A nanobody against the ribosomal processing cysteine protease Prp

How does a binder hold on to a surface that mixes greasy side chains with a crowd of acidic ones? That is the problem at this site on Prp from Tissierellia, where exposed strands lie among loops and a short helix rich in glutamate and aspartate. The structures and outcomes we will see all come from computer prediction, and none has been tested at the bench.

Here is the target: MIKIVAFRNKEHIGFEIKGHADYDDHGYDIVCAAVSILSHTIYRSLVVNLDLEDELDVEIKDGFMTLSLARRGKDVDLLFDTFIEGIRSLEEGYGDFIKLTLEEE

And here is the starting nanobody: QVQLVESGGGLVQAGGSLRLSCAASGYTDGIIHIGWYRQAPGKERELVAGIFSNSGNTYYADSVKGRFTISRDNAKNTVYLQMNSLKPEDTAVYYCAALRVSDSATEYWGQGTQVTVSS

Computed backbone of the complex, before any changes:
């Protein structure tokens, strides 16, 4: 199961992704690939399109990704909303393989 | 549980300096950000400086840039706020807060330390 914690409070916005490989499950492989491209697209947009590389806190390793900012704004919030909608779409089709926990103020 | 204890507040004349300390203890694994917040009477709490655990990147509010410096000592689990060129408008209760992420995202707050800057 891939577990995602997404958070948005007054000062901070971000997400954490944890996943374990469950062997021989095509649904898990599909979800894992979809989450990877979605999360990296958000990361790349923050860096390339918004020029925010120096304001990010990011860690990427096997089966783990975290990304956060101490910055809110219309453009950052839209990317976060896009990420959440993508994860919710995956839950609708693959709910046994992915869990979103959303923490908002 | 994460526990945060602030120290170093006090009364200082305008133009002076203070150094605040925030000692973190308890279950500190998963802390991604520690920051200093302030709240003056009748105003909302604001983030004035923060430091991220993974990158070490720092944040400063525009009102304190160039005057305040956040730093950390990992060996002591302590975060510092060096406040220079203090102004009467810096008068507030200063709080340390930690954002911890594991299965959920949780903020932990200290009890605060008073900083008073006289003109």
């Amino acid at each position: 199961m891939i577990k995602i914690v997404a958070f948005r409070n007054k000062e901070h916005i971000g997400f954490e992704i944890k996943g374990h490989a469950d062997y021989d499950d095509h649904g898990y492989d599909i979800v894992c690939a979809a989450v990877s491209i979605l999360s990296h697209t958000i990361y790349r947009s923050l860096v390339v399109n918004l020029d925010l590389e120096d304001e990010l806190d990011v860690e990427i390793k096997d089966g783990f990704m975290t990304l956060s900012l101490a910055r809110r704004g219309k453009d950052v919030d839209l990317l976060f909303d896009t990420f959440i909608e993508g994860i919710r779409s995956l839950e609708e089709g693959y709910g046994d393989f992915i869990k979103l926990t959303l923490e908002e103020e | 549980q994460v526990q945060l204890v602030e120290s170093g507040g006090g009364l200082v004349q305008a133009g002076g300096s203070l150094r605040l300390s925030c000692a973190a203890s308890g279950y500190t694994d998963g802390i991604i950000h520690i920051g200093w917040y302030r709240q003056a009477p009748g105003k909302e709490r604001e983030l004035v400086a923060g430091i991220f655990s993974n990158s070490g990147n720092t944040y400063y509010a525009d009102s304190v840039k160039g005057r305040f410096t956040i730093s950390r000592d990992n060996a002591k689990n302590t975060v510092y706020l060096q406040m220079n060129s203090l102004k009467p408008e810096d008068t507030a209760v200063y709080y340390c807060a930690a954002l911890r992420v594991s299965d959920s995202a949780t903020e932990y707050w200290g009890q605060g330390t008073q900083v008073t800057v006289s003109s």

Numbering runs straight along each chain, with no antibody scheme. The binder's CDR3 lies across target V5, F7 and E16, its CDR2 meets the region around target D57, and its framework touches target K10 and E11. Each design alters the best sequence so far, which we call the template.

We begin with H to Y at position 33, in CDR1, and E to Y at position 107, in CDR3. The histidine packs against target H12 and hydrogen-bonds to it, while the glutamate bonds to target N9, close to the like charges of E11 and E105. In the prediction, the pair appears to be neutral. Y33 keeps only the packing, and Y107 rests on N9 and bonds to H12. Gains and losses may cancel, and the template stays.

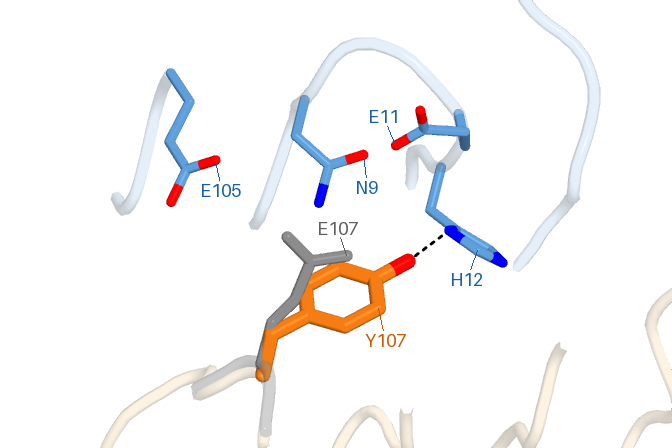
E to Y at position 107, with the old side chain gray, the new one orange, and target N9, E11, H12 and E105 blue. The close-ups each come from a single predicted structure, whose polar contacts are dashed; the discussion ignores those that don't recur across predictions.

Next, in CDR2, come F to M at position 52 and N to H at position 54. F52 lies against target H12, D57, L69 and A70, and N54 hydrogen-bonds to D57. Once these are introduced, the nanobody becomes a weaker predicted binder, with no reliable placement on the target. A flexible methionine may be a poor substitute for a flat ring, though the histidine could equally be responsible.

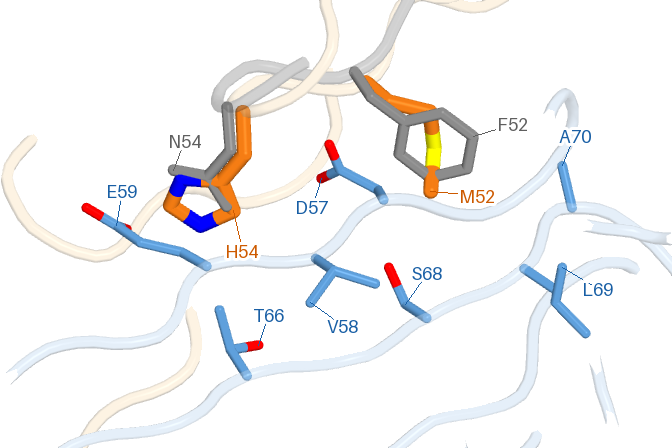
F to M at position 52 and N to H at position 54, near target D57, E59, L69 and A70.

Now take D to S at position 29, a CDR1 residue with no lasting target contact. Judged against the template, it confers essentially no change in predicted binding. The serine makes no steady contact either, which probably explains the indifference, and we leave it behind.

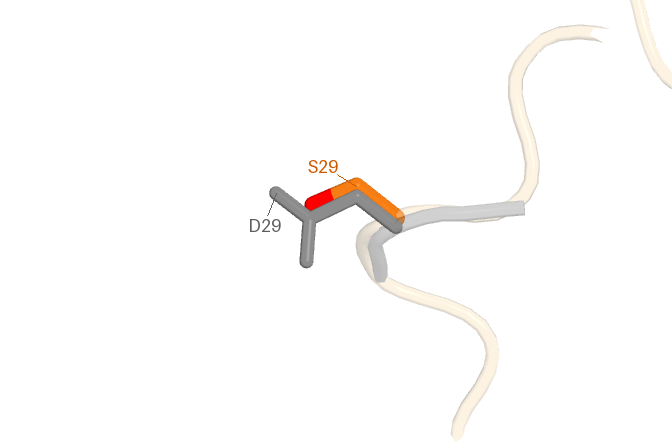
D to S at position 29, with no target residue near enough to draw.

That same change now comes with H to M at position 33 and I to T at position 34. Of the three old residues, only H33 holds the target, at H12. Following these changes, the modelled complex shows impaired binding and an uncertain arrangement. Since the serine was harmless alone, suspicion falls on the other two.

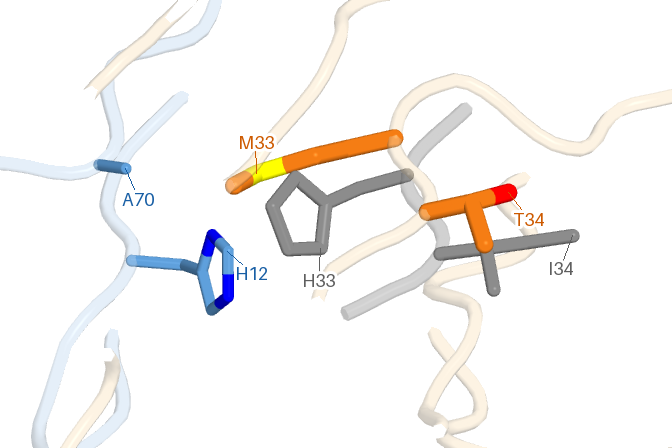
H to M at position 33 and I to T at position 34, with target H12 and A70.

The next design combines H to P at position 33, S to T at position 104 and E to Y at position 107. S104 only grazes target V5 and E103, while H33 and E107 bond to target H12 and N9. By the calculation, the set appears to compromise binding, and no trustworthy pose emerges. Proline cannot make the histidine's hydrogen bond and may distort the backbone, but its effect is not isolated.

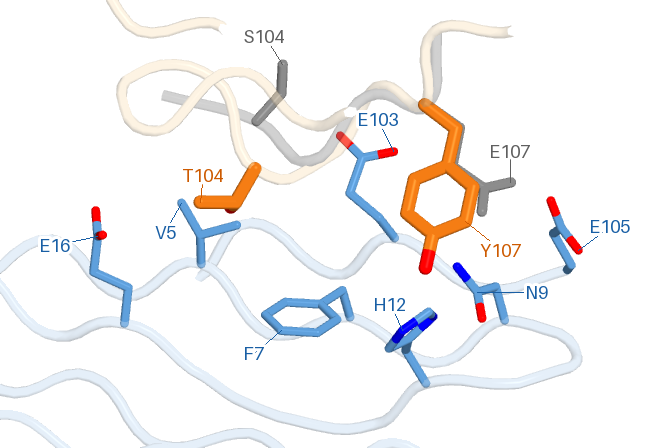
E to Y at position 107 and S to T at position 104, laid onto the earlier pose near target V5, N9, H12 and E103.

Consider A to N at position 105, where CDR3 sets a methyl group against target F7 and E103. With asparagine in place, we expect a weaker binder. Its position on the target is unresolved, but a reasonable inference is that this spot has little room for more than alanine.

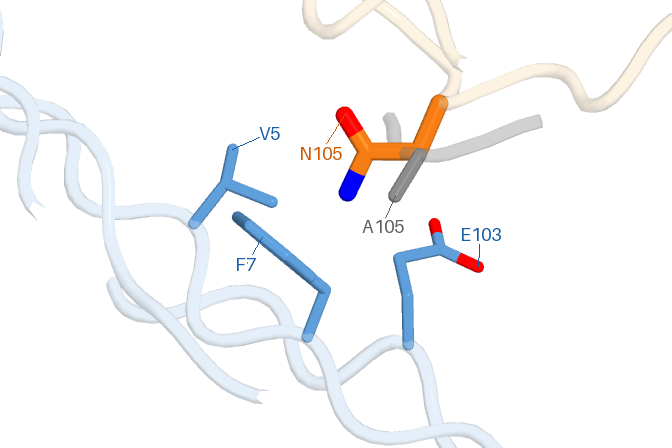
A to N at position 105, beside target V5, F7 and E103.

Then we pair H to P at position 33 with V to I at position 101. The histidine meets target H12, and the valine sits on target V5, F7 and E16. Relative to the template, the pair confers diminished predicted binding, without a dependable pose. Both proline designs have fared poorly, so we learn little about the isoleucine.

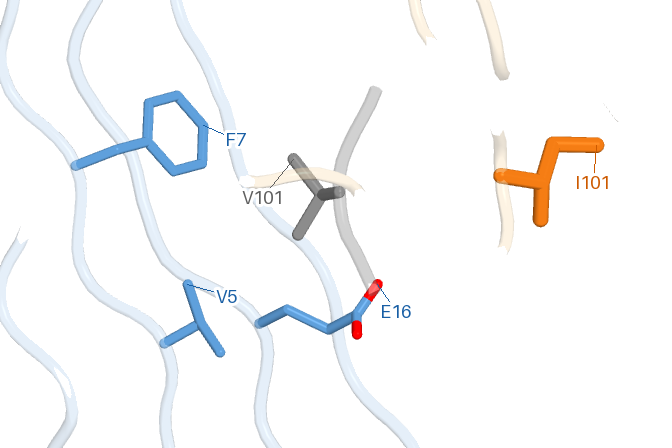
V to I at position 101, laid onto the earlier pose by target V5, F7 and E16.

Staying in CDR3, we have S to Y at position 102 and A to I at position 105. The serine brushes target V5, E16 and K18, and the alanine touches F7 and E103. Afterward, the computed complex shows impaired binding and no settled geometry. This fits a size limit at 105, although the bulky tyrosine may contribute.

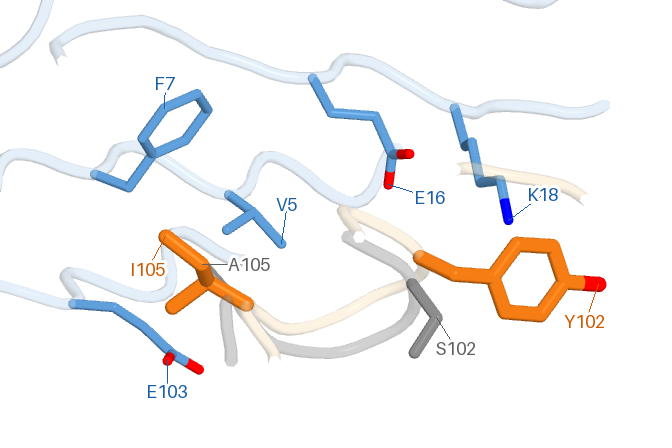
S to Y at position 102 and A to I at position 105, near target V5, F7, K18 and E103.

In CDR2, we try F to H at position 52, S to R at position 53 and N to L at position 57. F52 supplies broad packing, S53 skims target D57, and N57 hydrogen-bonds to the backbone of target D54 and L56. In the model, the trio appears to compromise binding and cannot be placed with confidence. Leucine's side chain cannot make those bonds and histidine is more polar than phenylalanine, so there is more than one possible cause.

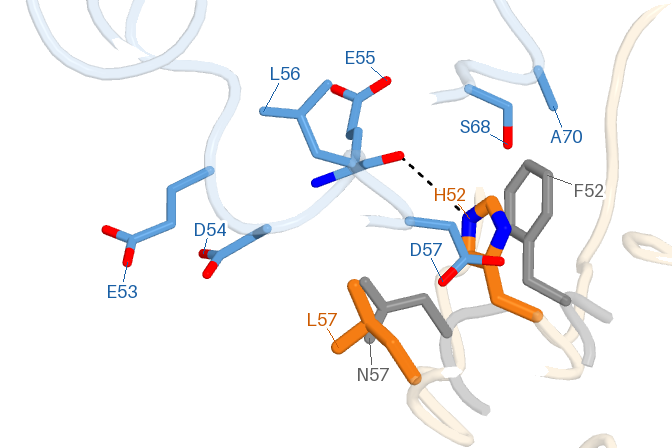
F to H at position 52 and N to L at position 57, near target D54, L56, D57 and A70.

Farther along CDR2 is Y to V at position 59, where the ring rests on target A70. Once valine is introduced, the nanobody becomes a tighter predicted binder, and this is our new template. Valine touches the same A70, so the contacts do not explain the gain.

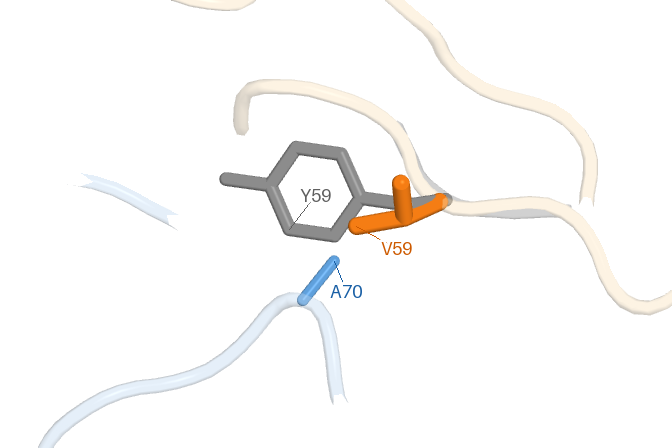
Y to V at position 59, next to target A70.

From here we make V to F at position 59 and D to M at position 103. The valine contacts target A70, while the CDR3 aspartate hardly reaches target V5 and T101. Against the new template, these confer greatly diminished predicted binding, with no credible pose. Position 59 has accommodated a ring before, so size alone is an unconvincing explanation, and the methionine may be involved.

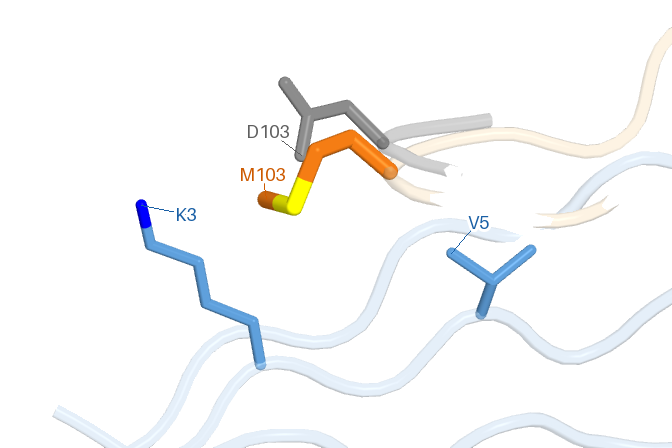
D to M at position 103, near target K3 and V5.

Now H to M at position 33 comes by itself, replacing the residue that packs and bonds with target H12. Following this change, the modelled complex shows severely impaired binding, and its arrangement is in doubt. Perhaps a long, flexible, nonpolar chain sits badly against that histidine.

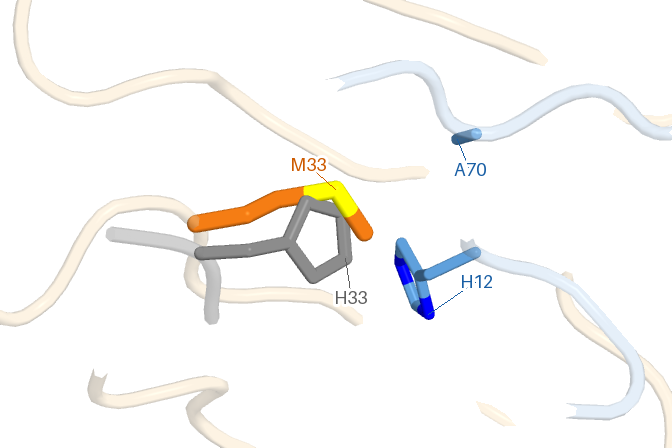
H to M at position 33, with target H12 and A70.

What about H to S at position 33, facing the same target H12? Computationally, it appears to be neutral, and the template stands. Serine gives up the packing but keeps a hydrogen bond. Elsewhere, binder F52 reaches target S68, and binder E107 sits close to the like-charged target E11. A ring at 33 seems dispensable when a small polar group takes its place.

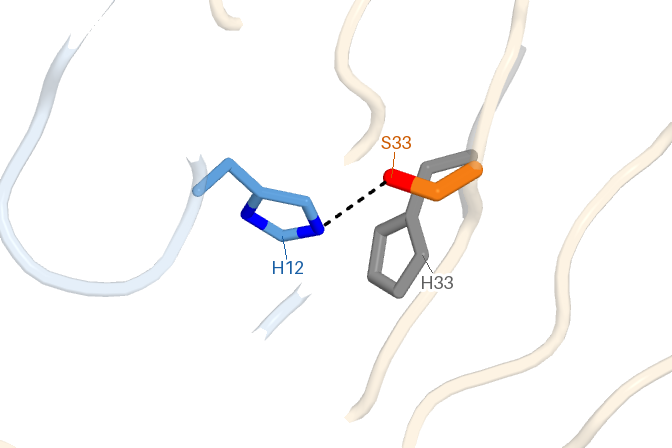
S replacing H at position 33, beside target H12.

We turn to S to H at position 55. This CDR2 serine fits against target D57, with hydrogen bonds involving both backbone and side chain. With histidine there, the nanobody is predicted to be a much weaker binder and finds no clear seat. The ring is probably too large for such close bonding.

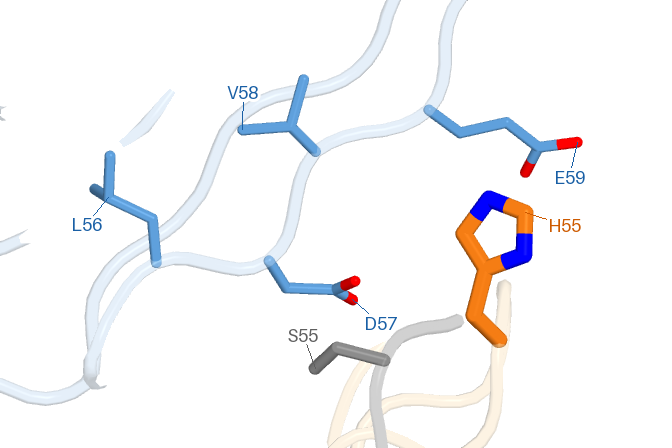
S to H at position 55, near target L56, D57, V58 and E59.

Next are F to Y at position 52 and N to D at position 57. In this template, F52 covers target D57, L69 and A70, and N57 bonds to the backbone of target D54 and L56. By comparison, the pair confers sharply diminished predicted binding and leaves the pose undetermined. Aspartate trades a hydrogen-bond donor for a negative charge beside an acidic helix, a plausible cost, though the tyrosine's hydroxyl may also matter.

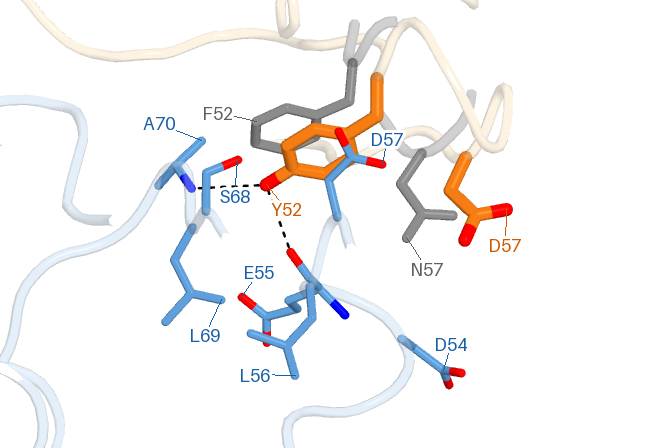
F to Y at position 52 and N to D at position 57, near target D54, E55, L56, D57 and A70.

Another design makes N to K at position 57 and E to R at position 107. The asparagine holds that same stretch of target backbone, and the glutamate bonds to target N9. Following these changes, the computed complex shows greatly improved binding, and both enter the template. K57 bonds to the backbone of target E53 and L56 and lies against D54. R107 packs on N9 and forms salt bridges with target E11 and E105, while binder N54 loses its hold on target D57. Positive charge probably suits both acidic patches, but we cannot divide the credit.

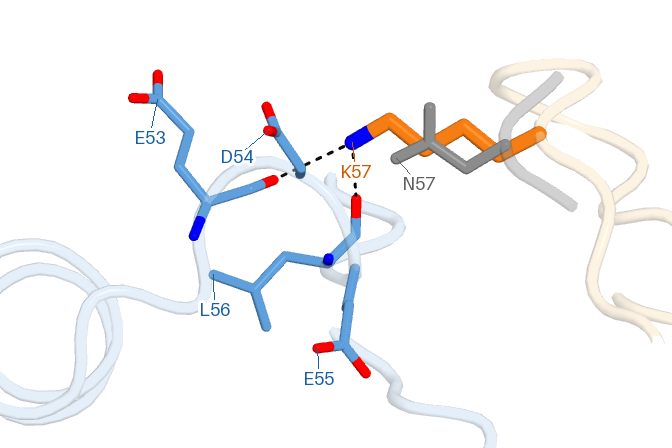
N to K at position 57, with target E53, D54, E55 and L56.

On that template we try I to V at position 34 and V to I at position 101. I34 has no steady target contact, and V101 lies on target V5, F7 and E16. In the prediction, the pair appears to compromise binding, so neither is kept. I101 touches the same residues and V34 stays off the interface, leaving the loss unexplained by contacts.

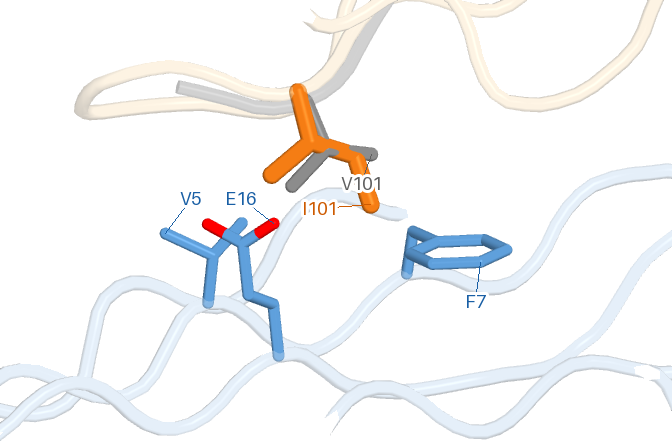
V to I at position 101, against target V5, F7 and E16.

Now combine H to T at position 33, V to Y at position 59 and V to I at position 101. The old residues meet target H12, A70, and the patch of V5, F7 and E16, respectively. Once these are introduced, the nanobody becomes a tighter predicted binder, and we keep all three. T33 packs against H12, I101 retains the valine's partners, and Y59 touches A70 while also packing and hydrogen-bonding with H12.

Elsewhere, binder Y37 gains a bond to target E11, and binder F52 and S104 pack against target S68 and E103. Binder R45 loses its backbone bond to target K10, and R107 its packing on target N9. The smaller threonine may let tyrosine reach H12, which could explain why a residue once worth removing works here, though no change is isolated.

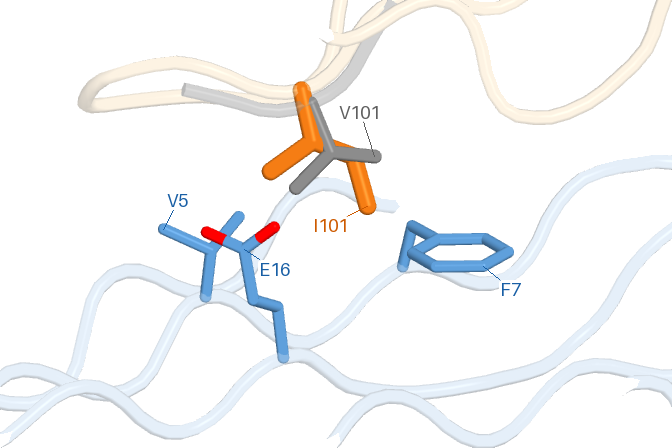
I replacing V at position 101, with target V5, F7 and E16.

This design is the best overall, with a confidently modelled interface and far better predicted binding than the start. It carries T33, K57, I101 and R107, with the original tyrosine back at 59.

Its sequence is: QVQLVESGGGLVQAGGSLRLSCAASGYTDGIITIGWYRQAPGKERELVAGIFSNSGKTYYADSVKGRFTISRDNAKNTVYLQMNSLKPEDTAVYYCAALRISDSATRYWGQGTQVTVSS

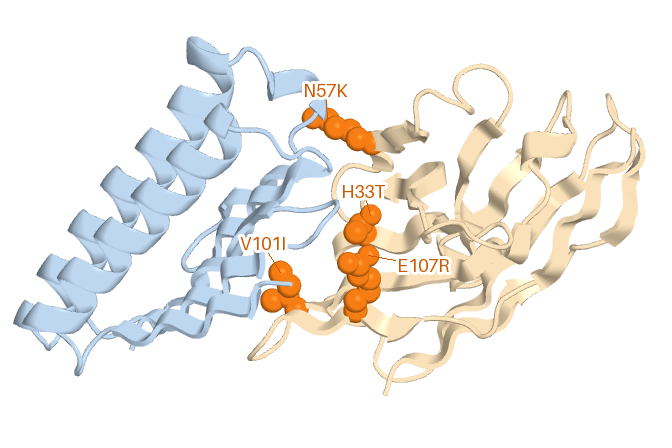
The whole final complex, with the target pale blue, the binder pale orange, and side chains that differ from the start as orange spheres.

So what does this target want? The predictions favor positive charge at binder positions 57 and 107, tested together, facing the target's acidic helix and its E11 and E105. They favor nonpolar cover for target F7 and its neighbors, from binder I32, L99, A105 and valine or isoleucine at 101. Around target D57 and A70, they favor keeping binder S55 and F52, although the phenylalanine was never changed alone. The framework adds Y37 and L47 against target E11, and E44 paired with target K10.

At target H12, the best predicted arrangement pairs threonine at binder position 33 with tyrosine at 59, though histidine or serine at 33 also serves alongside valine at 59. The predictions argue against methionine at 33 and against enlarging positions 55 or 105. Less firmly, because they came with other changes, they also argue against proline at 33 and leucine or aspartate at 57.